Student: The target is a RelE/ParE family toxin from a Terriglobia bacterium, and the site mixes exposed aromatic and aliphatic side chains with acidic ones. How does a nanobody cover the greasy parts without leaving charges stranded?

The target sequence is: MSRYSVSPQAVDDLFEIWRLIARDDEEVADRVESEFYELFDTLGRMPGLGHQRSDLTRNKVLFFPLYSYLIVYQPGVNPIRIVTIIHGRRNVKRVLKERL

The starting nanobody is: DVQLVESGGGLVQAGGSLRVSCAASGRTSSIKIMGWFRQAPGKEREFVAAIDWLGGRTYYADSVKGRFTISRDSAKNTVYLQMNSLKPEDTAVYYCAASKLLRAVERGKESKVDYWGQGTQVTVSS

The predicted pose of the binder on its target:
């Protein structure tokens, strides 16, 4: 945990993603949750891996995809902060206005 | 790989208070949630409380809400369970539990717990 922190909103997002996948397969849901943690740790080691999306927000966050989800994180703090995880089919710009 | 050690159990009169703690050691970076289960004689082990290691959110069984408080010291990899207004029905062995995933400890799914402590006895006399 020393390489990243997770916001309360992102914890809620992880639970929601888990429950949605678990409707079909709990083992797959567990695997996907584990993959998020592996990716968070990688982003903590290499904060610049994500991409800026000025079309979505002016806030100092980067984006990194995993499956159909976008991980939104702050790279400029130590440890990095996972701010939210958004399904890519949602209106990401609107969601970010509510959460950033 | 991860060891959990409970302490602080004992005998207390009904209405009294007790605090138990659980220290984690080893490869603790994999832990995402820690908490407590309890098992009374002749009963199934049941969920009591948990706190996640990500955002510090707390989770409680209905039977203990308002009486028990879980907290953590992340620098020491330790969770505490403050038990107030104790009742004879709270008599049980209290087990520390930890999981690499958020899902398990909160829902009382013992099969989803990755690590168990050895347990500490809490006895509430009337």
């Amino acid at each position: 945990m020393s390489r990243y922190s997770v916001s309360p909103q992102a914890v809620d997002d992880l639970f929601e993603i888990w429950r949605l996948i678990a409707r079909d397969d709990e083992e797959v849901a567990d695997r996907v949750e584990s993959e998020f943690y592996e990716l968070f740790d990688t982003l903590g080691r290499m904060p610049g891996l994500g991409h800026q999306r000025s079309d979505l927000t002016r806030n100092k966050v980067l984006f990194f995809p995993l499956y159909s989800y976008l991980i939104v994180y702050q790279p400029g703090v130590n440890p990095i902060r996972i701010v939210t995880i958004i399904h890519g089919r949602r209106n990401v710009k609107r969601v970010l206005k509510e959460r950033l | 790989d991860v060891q959990l050690v409970e302490s602080g159990g004992g005998l207390v009169q009904a209405g009294g208070s007790l605090r138990v703690s659980c220290a984690a050691s080893g490869r603790t970076s994999s832990i995402k949630i820690m908490g407590w289960f309890r098992q009374a004689p002749g009963k199934e082990r049941e969920f009591v409380a948990a706190i996640d290691w990500l955002g510090g959110r707390t989770y409680y069984a209905d039977s203990v809400k308002g009486r028990f408080t879980i907290s953590r010291d992340s620098a020491k990899n330790t969770v505490y369970l403050q038990m107030n207004s104790l009742k004879p029905e709270d008599t049980a062995v209290y087990y520390c539990a930890a999981s690499k995933l958020l899902r398990a400890v909160e829902r009382g799914k013992e099969s989803k717990v990755d690590y168990w402590g050895q347990g500490t006895q809490v006895t509430v006399s009337s």

Tutor: We can work that out mutation by mutation, numbering each chain sequentially rather than by an antibody scheme. All structures and binding outcomes here are computed, not measured.

Student: The first design carries I33->S in CDR1, where the isoleucine has no steady contact with the target. What happens?

Tutor: It is predicted to improve binding and becomes the best design so far. S33 makes no steady contact either, but binder K32 gains a hydrogen bond to target Y4 and binder R107 gains salt bridges to target E26 and D30, while binder Y59 leaves target F15. The smaller residue may let the loops settle differently.

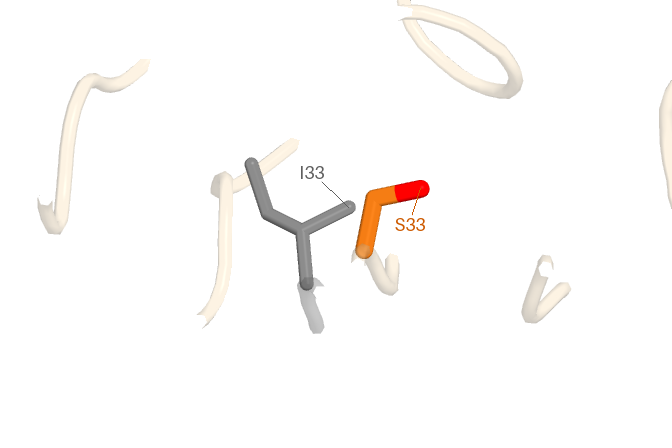
The binder's I33->S mutation, with no target residue near enough to draw; close-ups show the old side chain in gray, the new in orange and target residues in blue. In every panel, a dashed line is a polar contact in that particular model; the text goes by what most predictions agree on, which may be fewer bonds.

Student: Binder L54 in CDR2 lies against target V6, V11 and Y37. What about L54->R?

Tutor: The predicted effect is strongly negative, and the model finds no convincing way to dock the binder. A charged group is probably costly to bury in this hydrophobic patch.

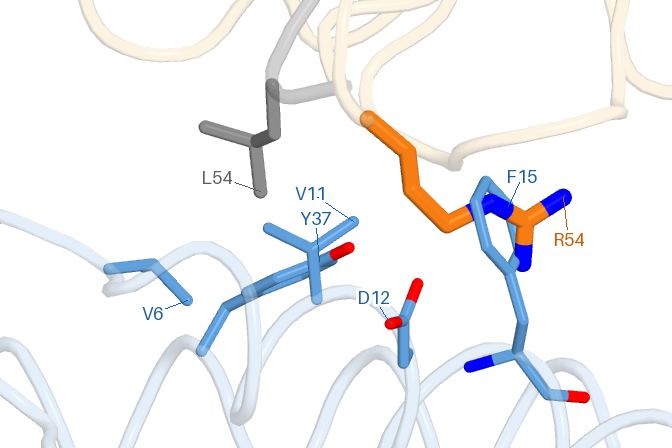
L54->R laid onto the earlier design's pose, with target V6, V11, D12, F15 and Y37.

Student: Take K32->R/R57->H/R103->D. Binder K32 bonds to target Y4 and rests on Y37, R57 in CDR2 covers target F15, and R103 in CDR3 covers target F15 and W18.

Tutor: Together they are predicted to impair binding severely. R32 keeps the lysine's contacts, but H57 only grazes the target, and D103 loses target W18 and sits near the like charge of target E33. Repulsion is a plausible cause, though no mutation is isolated.

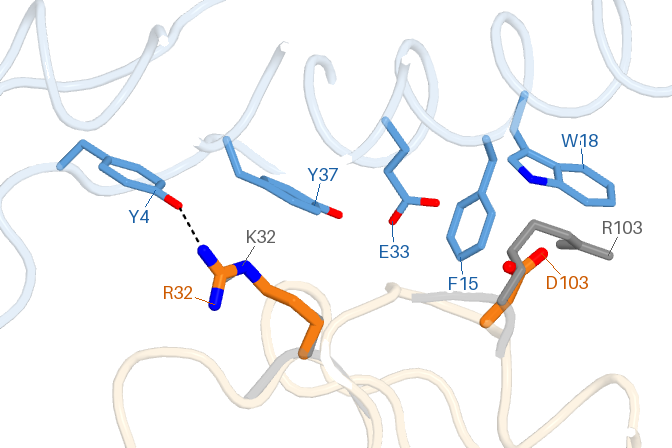
R103->D and K32->R, with target Y4, F15, W18, E33 and Y37.

Student: And S29->Q/L102->R/K109->H? Binder S29 touches target S2, L102 meets target F15 and hydrogen-bonds through its backbone to target E33, and K109 pairs with target E26.

Tutor: The predicted effect is very negative, with no reliable pose to inspect. Arginine may fit poorly in the leucine's hydrophobic spot, and the mostly neutral histidine may give up a salt bridge, but these are guesses.

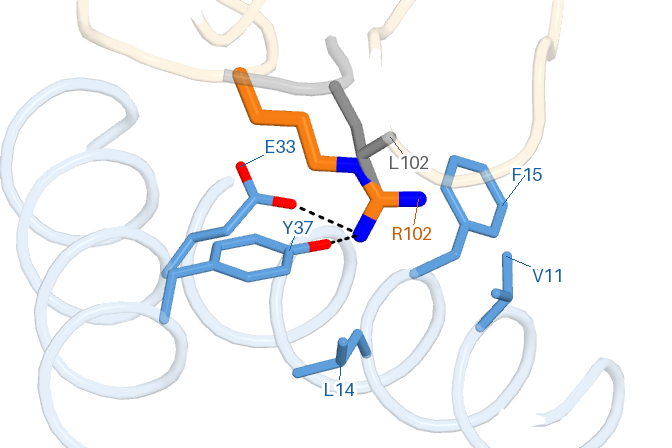
L102->R, with target V11, L14, F15, E33 and Y37.

Student: Suppose the same positions, with the same starting contacts, become S29->T/L102->Y/K109->R.

Tutor: That too is predicted to impair binding greatly, and the placement is again uncertain. Threonine and arginine are conservative replacements, so I suspect the bulky tyrosine, without being able to single it out.

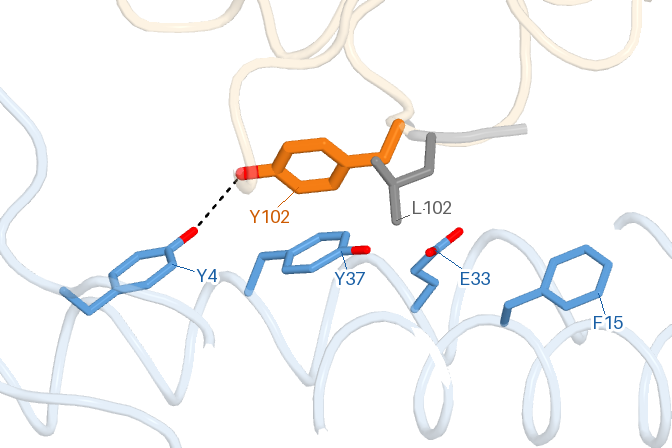
L102->Y, with target Y4, F15, E33 and Y37.

Student: What does S29->L do alone, at that CDR1 contact with target S2?

Tutor: The predicted effect is about neutral, so it is not kept. L29 touches target M1 as well as S2, while binder K32 loses its bond to target Y4. Extra contact at the target's chain end seems to be worth little.

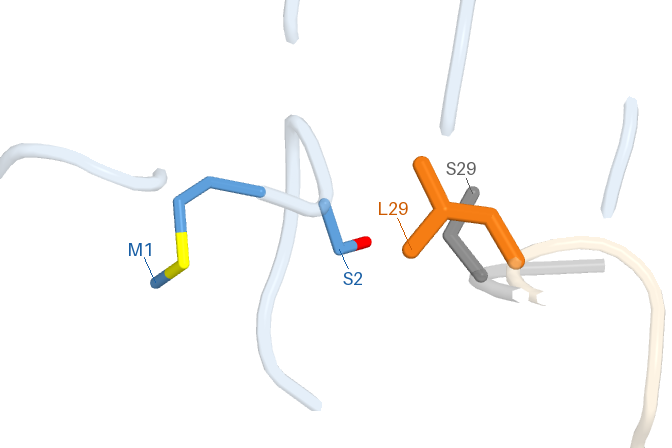
S29->L, with target M1 and S2.

Student: How about L54->F, where the leucine meets target V6, V11 and Y37?

Tutor: Predicted binding stays much the same, and leucine remains. F54 keeps both target valines but not Y37, and the bond from binder K32 to target Y4 disappears. Given the arginine result, the patch appears to care more about nonpolar character than exact shape.

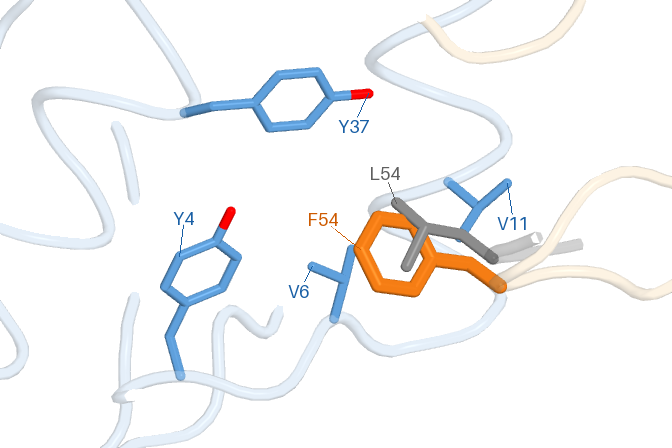
L54->F, with target Y4, V6, V11 and Y37.

Student: Consider L102->P in CDR3, replacing the residue that lies on target F15 and bonds through its backbone to target E33.

Tutor: This one mutation is predicted to impair binding sharply. P102 rests against target E33 and Y37, without the F15 contact or the backbone bond. Binder R103 gains a salt bridge to target E33, and binder K32 loses target Y4. Proline has no backbone NH to donate and restricts the loop, so both side chain and backbone may matter here.

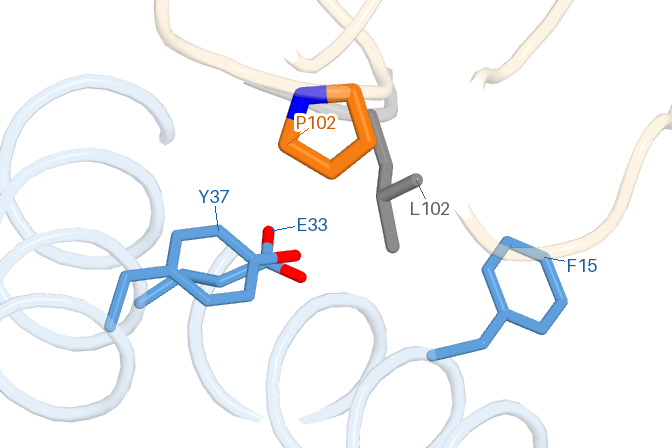
L102->P, with target F15, E33 and Y37.

Student: Binder R107, also in CDR3, lies on target W18 and forms salt bridges with target E26 and D30. What comes of R107->V?

Tutor: The predicted effect is negative. V107 has no lasting contact, binder K112 trades target E27 for E26, and the K32 bond to target Y4 goes. Valine presumably lacks both the reach and the charge for this spot.

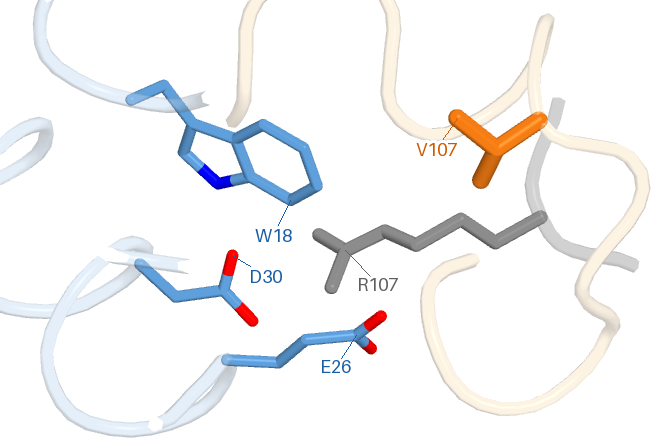
R107->V, with target W18, E26 and D30.

Student: What about W53->L in CDR2? The tryptophan has no steady contact with the target.

Tutor: It is predicted to improve binding, and the best design so far now carries I33->S/W53->L. L53 also stays off the target, but binder L102 gains packing against target L14 and E33. Removing the large ring may let CDR3 seat more closely.

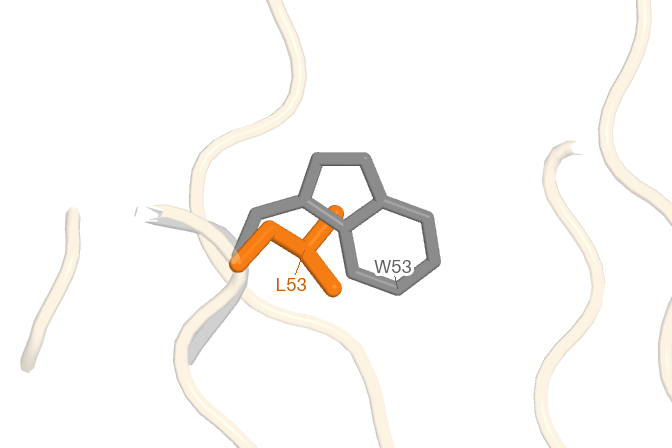
W53->L, with no target residue close enough to be drawn.

Student: Now S29->G/R57->Y/R103->K. Binder S29 touches target S2, R57 lies on target F15 and at this stage pairs with target D12, and R103 covers target F15 and W18.

Tutor: The predicted effect is heavily negative. G29 loses its contact, Y57 stays on target F15 but offers D12 a hydrogen bond in place of the salt bridge, and K103 keeps both aromatic partners. The lost charge pair may contribute, but these modest changes do not clearly explain so large a drop.

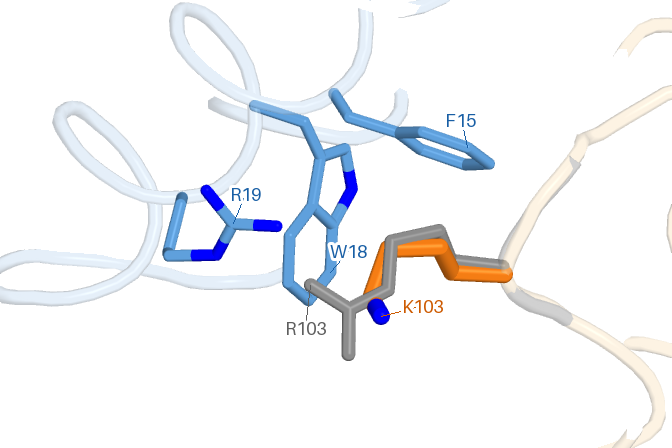
R103->K, with target F15, W18 and R19.

Student: And G55->Q/R103->Y/K112->N? Binder G55 just brushes target V11, R103 lies on target F15 and W18, and K112 pairs with target E27 and D30.

Tutor: The set is predicted to impair binding. Q55 bonds to the backbone of target V6 and touches P8 and V11, and Y103 retains both rings. However, N112 loses hold of the acids, binder D52 leaves target F15, and binder L102 loses its packing on target L14 and E33. Those losses seem to outweigh the additions.

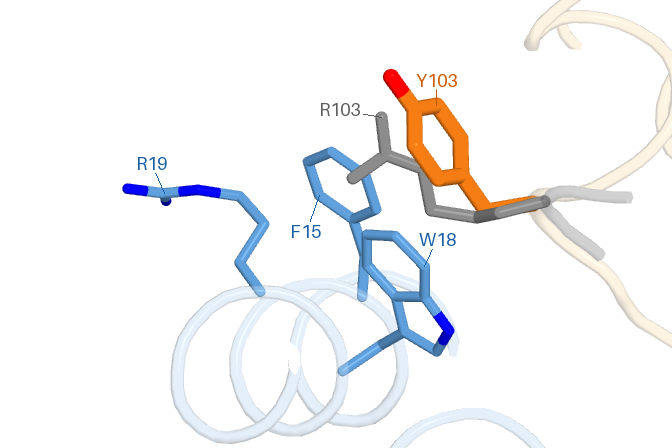
R103->Y, with target F15, W18 and R19.

Student: Binder Y59, by CDR2, only skims target F15. What does Y59->F do?

Tutor: The predicted effect is essentially nil, so the best design so far stands. F59 has no steady contact, and the hydroxyl apparently contributes little.

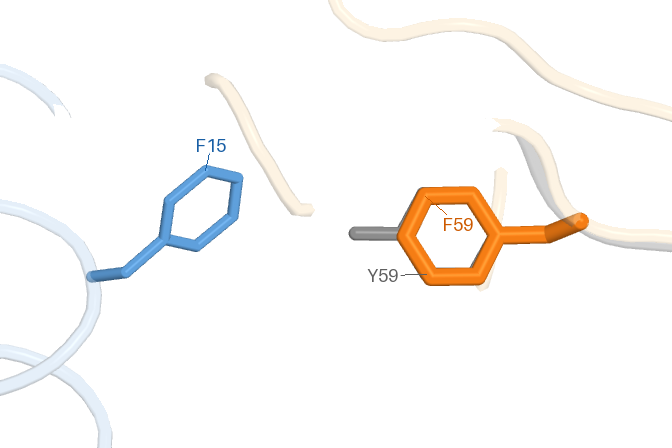
Y59->F, with target F15.

Student: Take L54->Y/L101->Y/R103->L. Binder L54 sits on target V6 and V11, L101 on target D30 and E33, and R103 on target F15 and W18.

Tutor: These are predicted to impair binding substantially. Y101 keeps its partners, but Y54 loses target V11 and L103 loses target W18. Binder S29 also leaves target S2, and binder D52 and R57 leave target F15. Losses this scattered suggest a poorer overall fit, which I cannot assign to one mutation.

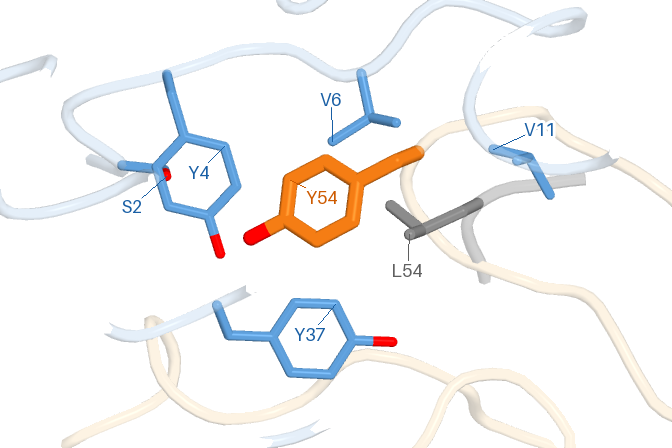
L54->Y, with target S2, Y4, V6, V11 and Y37.

Student: What about R107->Y, where the arginine lies on target W18 and pairs with target E26 and D30?

Tutor: Here the predicted effect is negative. Y107 keeps target W18 but forms no salt bridges. Binder L54 shifts from target V11 to Y37, binder D52 loses target F15, and binder L102 loses target L14. Taken with the valine result, this suggests that packing alone cannot replace the positive charge.

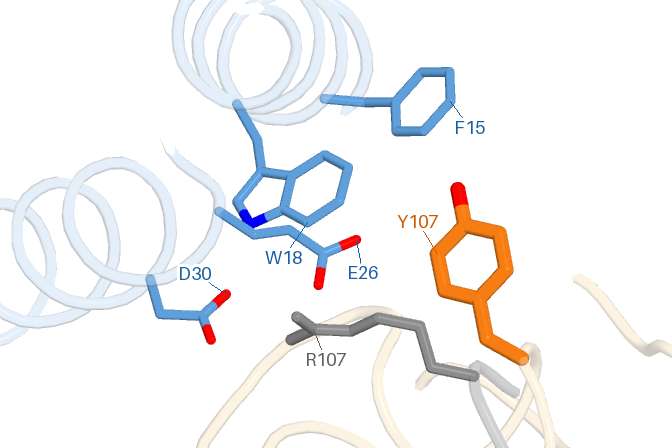
R107->Y, with target F15, W18, E26 and D30.

Student: And Y59->F/V105->I/V113->I? Binder Y59 skims target F15, and neither CDR3 valine has a steady target contact.

Tutor: The combination is predicted to improve binding and is carried forward. F59 now packs against target F15, while both isoleucines stay off the target. Since Y59->F alone was neutral, one or both isoleucines probably contribute, perhaps by adjusting the loop's shape.

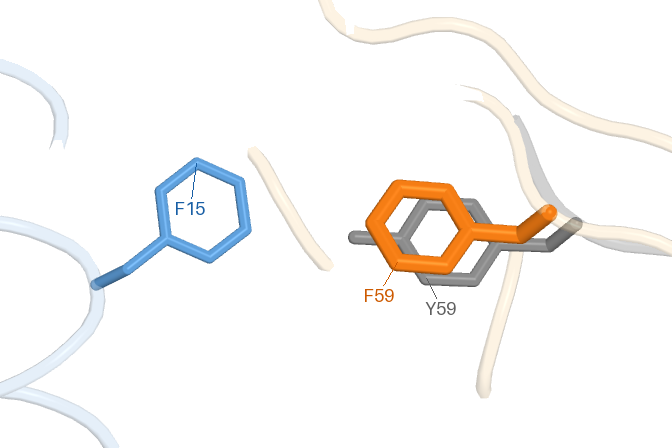
Y59->F, with target F15.

Student: Which design comes out best overall?

Tutor: That one, with I33->S/W53->L/Y59->F/V105->I/V113->I. It is predicted to bind far better than the starting nanobody, and its interface is modelled with confidence.

Its sequence is: DVQLVESGGGLVQAGGSLRVSCAASGRTSSIKSMGWFRQAPGKEREFVAAIDLLGGRTFYADSVKGRFTISRDSAKNTVYLQMNSLKPEDTAVYYCAASKLLRAIERGKESKIDYWGQGTQVTVSS

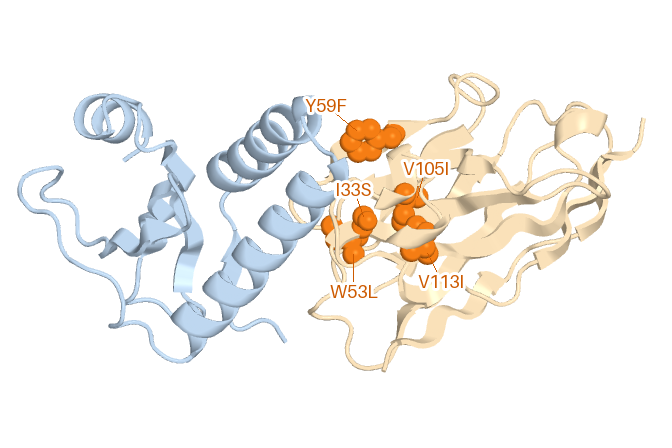
The whole final complex, with the target in pale blue, the binder in pale orange and side chains that differ from the start as orange spheres.

Student: So what does this target want from a binder?

Tutor: The predictions favor a well-covered hydrophobic center with positive charges around it. Target F15 is surrounded by binder D52, R57, F59, L102 and R103. Binder 54 suits leucine or phenylalanine against target V6 and V11. Binder 102 suits leucine, which reaches target L14 and F15 while its backbone bonds to target E33.

Binder 107 favors arginine, which can lie on target W18 and pair with E26 and D30. Binder R57, K109 and K112 meet target D12, E26, E27 and D30, and R103 covers target W18. These look worth keeping, although they were changed only in combinations.

The predictions argue against arginine at binder 54, proline at 102 and an uncharged residue at 107, and less certainly against bulky residues at 102 or an acid near target E33. With the main contacts preserved, they favor tuning loop residues that have little or no direct contact with the target, which is where every retained mutation began.